Student: The target is a bacterial DUF2442 domain-containing protein: MPGTITLEAEVTNISKHCFWLLLGNEELAVSFNDFPWFKNATVEQLTDIQWPSADHLYWPKLDIDLSVQSIRNPAAFPLVSKT

The starting nanobody, numbered sequentially like the target, is: QVQLQESGGGLVQPGGSLRLSCAASGGSFNTHAMSWVRQAPGEGREWVSSIGRRGGTTFYADSVKGRFTIARDNVKNTLYLLMDSLKSDDTAVYYCAKNDGGIFRFEGAHWGQGTQVTVSS

This is the structural model for those sequences.
């Protein structure tokens, strides 16, 4: 069993079209076109993010669970829709 | 391991309403997002709605937005789908799902057996 795993995720940039996540050394763009429910989030809601395991992100103030893979390849996941 | 059982389906006329329930037993319910997914005859599965583990955020497909309401009761371990203004295109078997890894990931999700909704004049 590994010890306490602390993964740090950070929202580093927000634009009109997307926000950026830094997950360790990987930078990922989260498009508001693909993930429209983030578009109206407050900065406090959006930047309060947890990374409890390698493929799992959770925004506690939004109550949103996402897989990291769904962000890397949103076309492969059926829930990503146009606004 | 969780067991999910849907109920509340039936035959209804266009414009009618139904309330679906999904009872969870034998495993954790309130630690995961939950979803409704439907499958029309001869079609693939179509995501309908999802709700966060605490019920704080709800998500809807464009085809049902404004007509369907998802809710959960984490004390009773029950997921609901209130369907209003039903259309013939809503005819399908409706499944609840316990998502694995996130509200948009159904690979490895646990599914119920489904309940039939038929909208016919």

Where does it sit?

Tutor: CDR2 and CDR3 meet the target's D63–S67 strand and nearby hydrophobic residues, including W37 and L79. All structures and binding effects here are computed and would need experiments to confirm.

Student: Binder G102 grazes that strand, while F104 rests against target W37, L66 and L79. What about G102->A with F104->R?

Tutor: Predicted affinity is lower, with no reliable pose. Arginine probably suits that hydrophobic patch poorly, though either mutation could be responsible.

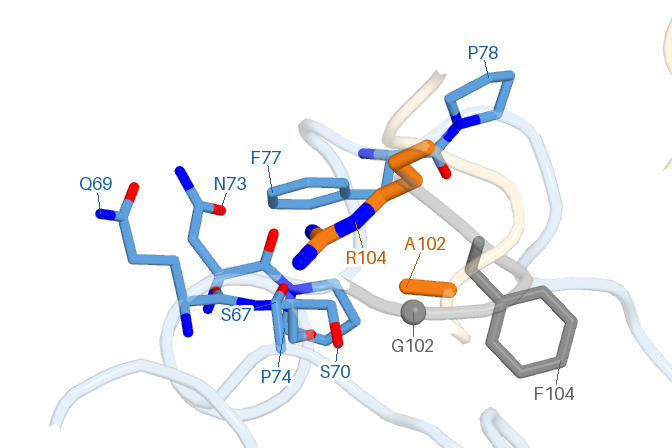
F104->R and G102->A overlaid on the earlier pose near target S67 and F77, with old side chains gray, new ones orange and target residues blue. Each close-up shows one of several predicted models, with close polar atoms joined by dashes; the text counts only contacts that most of the models share.

Student: And G52->H, G56->Y and F106->K? G52 skims target D63, G56's backbone hydrogen-bonds to it, and F106 touches target L79.

Tutor: A predicted loss. The placement is uncertain, but crowding near target D63 or lost hydrophobic contact could contribute.

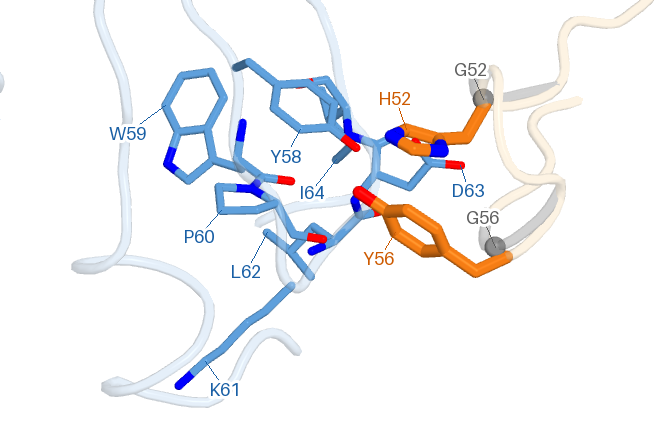
G56->Y and G52->H overlaid near target Y58 and D63.

Student: Suppose G52->R accompanies I103->H, where isoleucine pairs backbones with target D65?

Tutor: Predicted affinity is lower. No dependable pose emerges; perhaps arginine needs more room than glycine leaves.

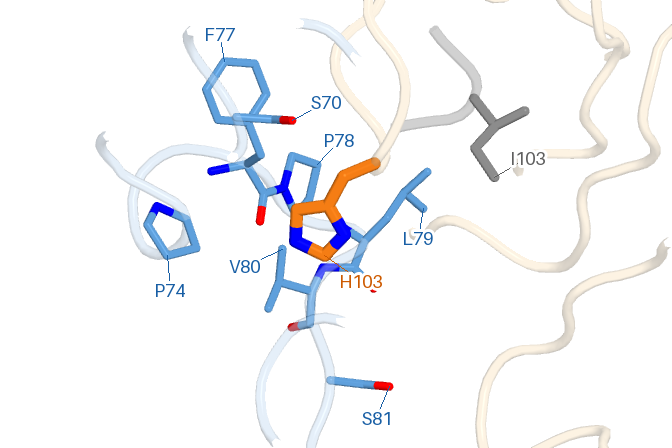
I103->H overlaid near target F77 and L79.

Student: F59 touches target W37 and I64; R105 salt-bridges target D55 and contacts S67 and F77. What of G52->N, F59->L and R105->F?

Tutor: They bring a predicted loss. New contacts are unclear, although phenylalanine cannot keep that salt bridge.

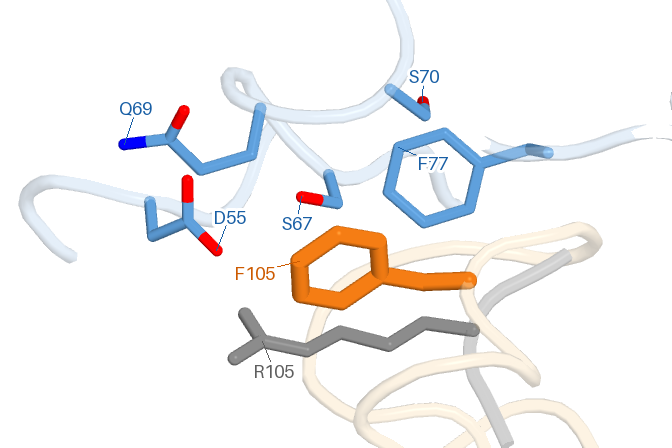
R105->F beside target D55, S67 and F77.

Student: What about G52->L and R105->S, at two of those positions?

Tutor: Predicted affinity is lower, without a trustworthy pose. Leucine may crowd CDR2, while serine lacks arginine's reach and charge.

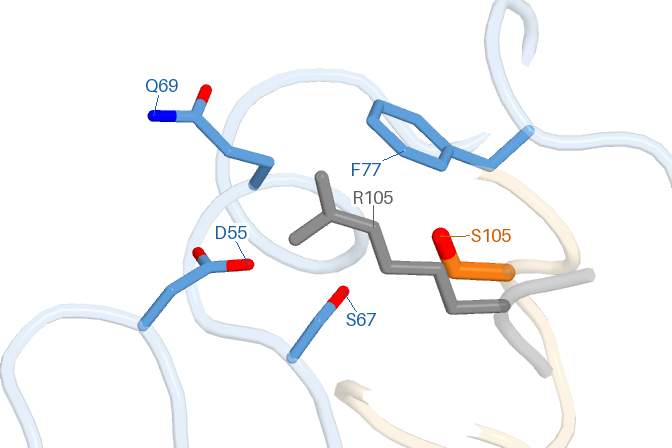
R105->S beside target D55, S67 and F77.

Student: R54 hydrogen-bonds to target Y58 and P60 and salt-bridges D63. How does R54->V fare with F59->L and G102->Y?

Tutor: That design shows a predicted loss and no settled placement. Valine cannot make arginine's polar side-chain contacts, but its share is unknown.

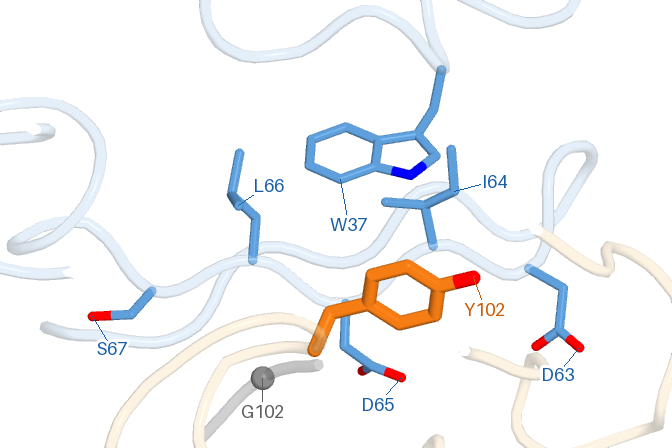
G102->Y beside target W37 and D65.

Student: G55's backbone hydrogen-bonds to target D63. What if G55->P joins R105->L, replacing target D55's partner?

Tutor: Lower predicted affinity, so the start remains the working design. The pose is unresolved; proline, lacking a backbone NH, may disturb the turn.

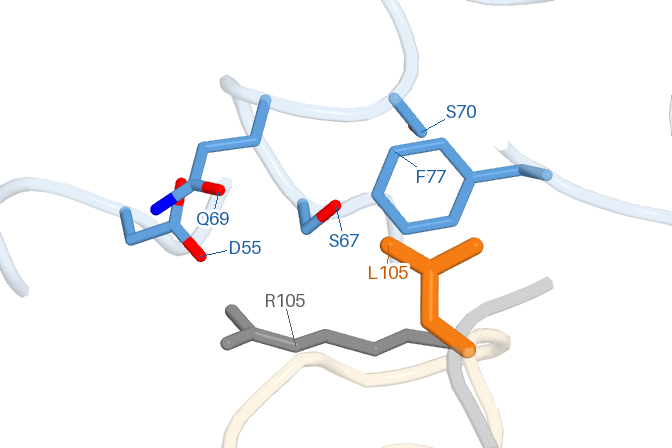
R105->L overlaid near target D55 and F77.

Student: R53 contacts target Y58 and D63 and salt-bridges D65; E107 has no steady partner. What do R53->Q and E107->Y do?

Tutor: They give a predicted gain and enter the working design. Q53 keeps the Y58 and D63 contacts, and Y107 meets target F77. The pose shifts: binder A33 hydrogen-bonds to target D65, and F104 pairs backbones with target V80. These additions may outweigh losing I103's backbone pairing and the salt bridges from binder positions 53 and 105.

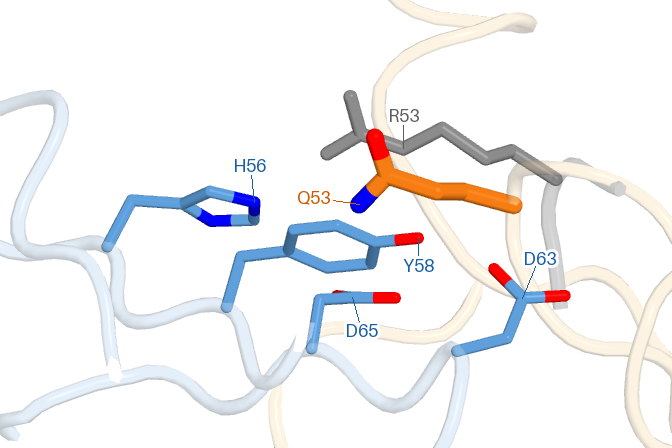
R53->Q beside target Y58, D63 and D65.

Student: Now H32 touches target H56, while Q53 and R54 engage Y58 and D63. What about H32->K, Q53->I and R54->Y?

Tutor: Predicted affinity is far lower. With no credible pose, contacts cannot explain why.

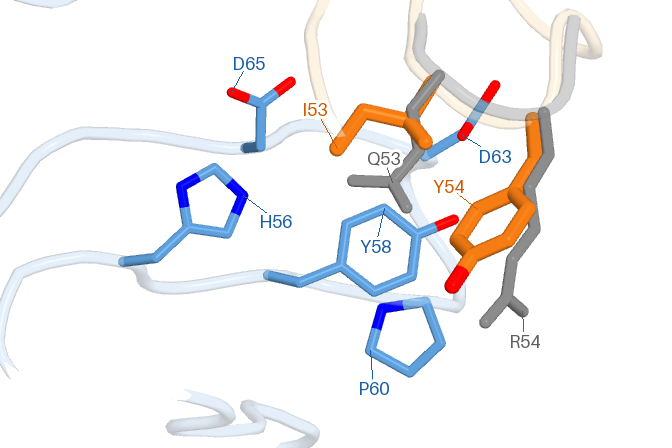
Q53->I and R54->Y overlaid near target Y58 and D63.

Student: And A33->P with G55->R, where the backbones bond to target D65 and D63 respectively?

Tutor: A predicted loss, with uncertain geometry. Either mutation might disrupt those bonds by restricting the backbone.

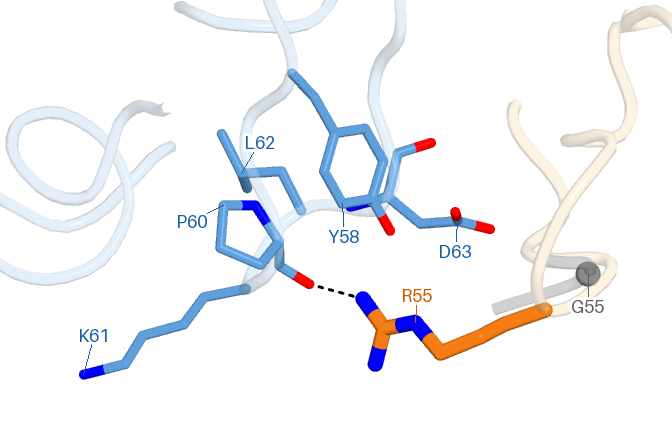
G55->R beside target K61 and D63.

Student: G56 bonds to target D63, I103 touches target W37, and F106 touches target V80. What follows from G56->Y, I103->F and F106->G?

Tutor: Predicted affinity is higher, and all three carry forward. Y56 keeps the bond and adds packing against D63. F103 lies against target I64 and pairs backbones with D65, while G106 pairs with target P78. Better backbone pairing may explain it. G56->Y also appears in an earlier losing design, so its company matters.

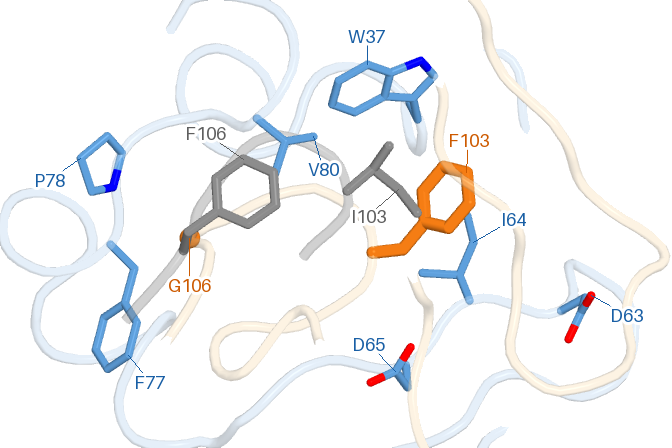
I103->F and F106->G beside target I64, D65 and P78.

Student: What about R54->G, F104->I and G108->F? R54 contacts target Y58 and D63, F104 sits against target F35, W37 and I64, and G108 has no lasting contact.

Tutor: A predicted gain makes this the working design. G54 retains the backbone bond to D63, I104 additionally reaches target F38 and L66, and F108 covers target V80 and T83. Branched isoleucine may fit this hydrophobic patch better, though no mutation is isolated.

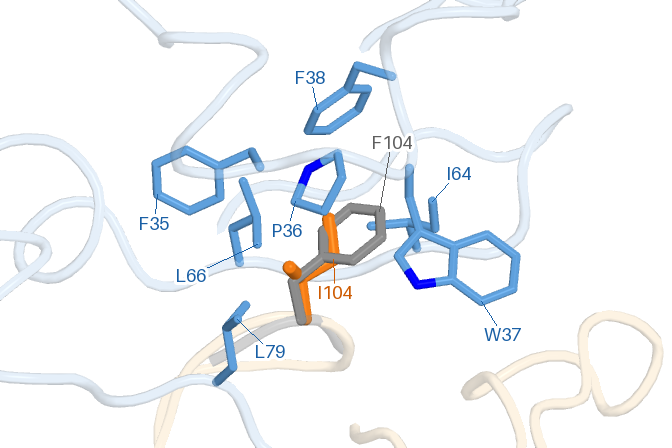
F104->I among target F35, W37, F38 and L66.

Student: T57 touches target W37 and hydrogen-bonds to L62 and D63; G52 and N99 only brush target D63 and V80, respectively. And G52->K, T57->K and N99->L?

Tutor: The predicted loss is large, and no pose is convincing. Long lysines may not fit where CDR2 hugs the strand.

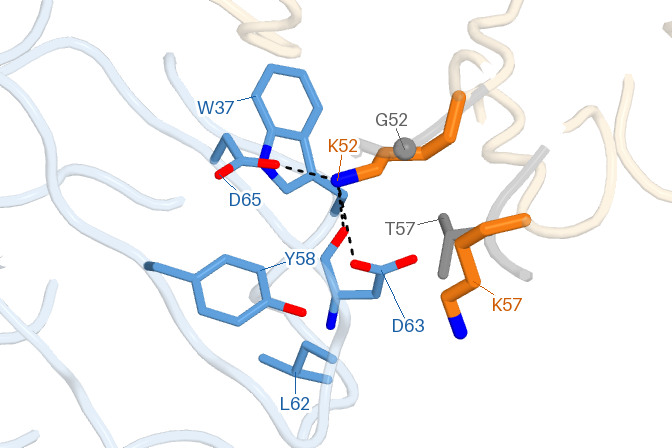
T57->K and G52->K beside target W37, L62 and D63.

Student: How about G54->K, Y56->R and F103->L? G54 bonds to target D63, Y56 contacts target P60, L62 and D63, and F103 leans on target W37 and I64.

Tutor: Predicted affinity is much lower. The D63 backbone bonds persist, but R56 loses L62, L103 loses W37, and binder I104 no longer pairs with target V80. Positive charge near D63 apparently cannot compensate.

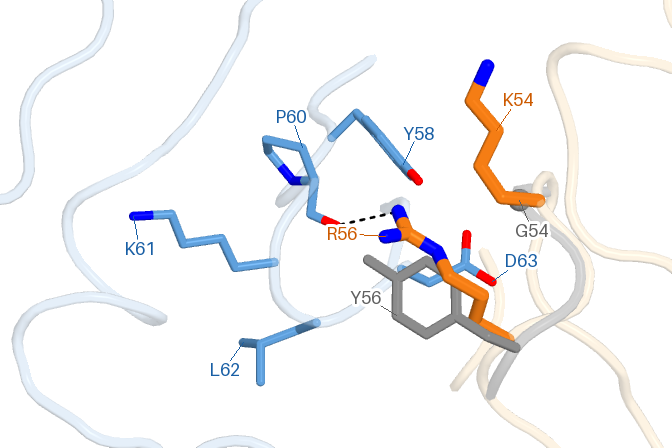
Y56->R and G54->K beside target P60, L62 and D63.

Student: With G54 at target D63, N99 near target V80 and I104 in the hydrophobic patch, what do G54->F, N99->F and I104->K give?

Tutor: A large predicted loss. The placement is unreliable, but burying lysine's charge would plausibly be costly.

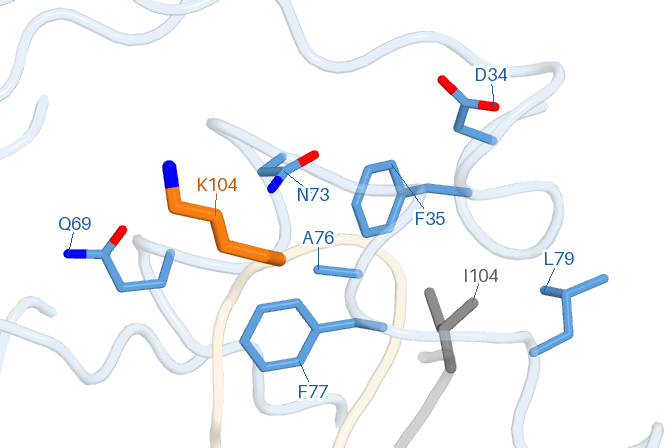
I104->K overlaid near target D34, F35 and L79.

Student: And Y56->K with F103->I, replacing the rings against target L62 and W37?

Tutor: Predicted affinity is about unchanged, and the working design stays. Those two contacts disappear, but backbone bonds to target D63 and D65 remain, suggesting neither ring is essential.

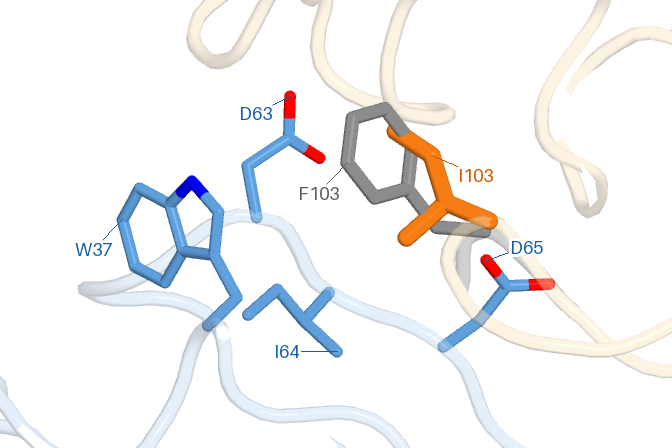
F103->I beside target W37, I64 and D65.

Student: Which design is best overall?

Tutor: The one carrying R53->Q, R54->G, G56->Y, I103->F, F104->I, F106->G, E107->Y and G108->F. Its predicted affinity is far higher than the start's, with moderate confidence in the interface: QVQLQESGGGLVQPGGSLRLSCAASGGSFNTHAMSWVRQAPGEGREWVSSIGQGGYTTFYADSVKGRFTIARDNVKNTLYLLMDSLKSDDTAVYYCAKNDGGFIRGYFAHWGQGTQVTVSS

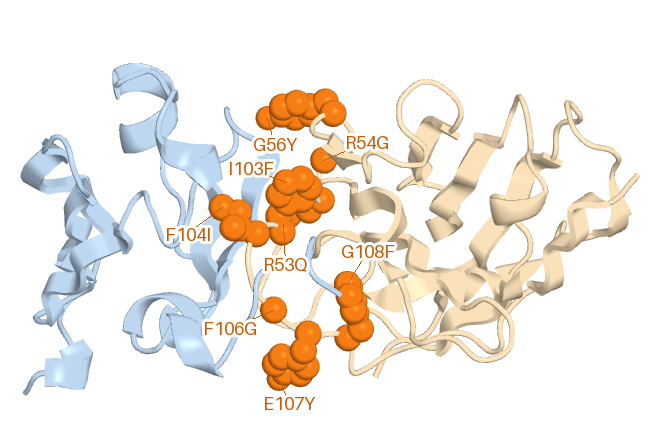
The final complex, with target pale blue, binder pale orange and mutated side chains as orange spheres.

Student: What does this target want from a binder?

Tutor: The predictions favor backbone hydrogen bonds along its strand: binder positions 53–57 to target D63, 33 and 103 to D65, and 101 to S67. Binder I104 and G106 also pair with target V80 and P78.

Around these bonds, they favor hydrophobic side chains at binder 103 and 104, near target W37 and I64, and aromatics at 107 and 108, against target F77 and V80. Binder R105 ends up salt-bridging target D34. CDR2 does best with compact G52, G54, G55 and T57, while position 56 accepts tyrosine or lysine.

They disfavor positive charge at binder 104, proline at 33 or 55, and replacing G52 or R105, although each warning rests on mutations made in combination.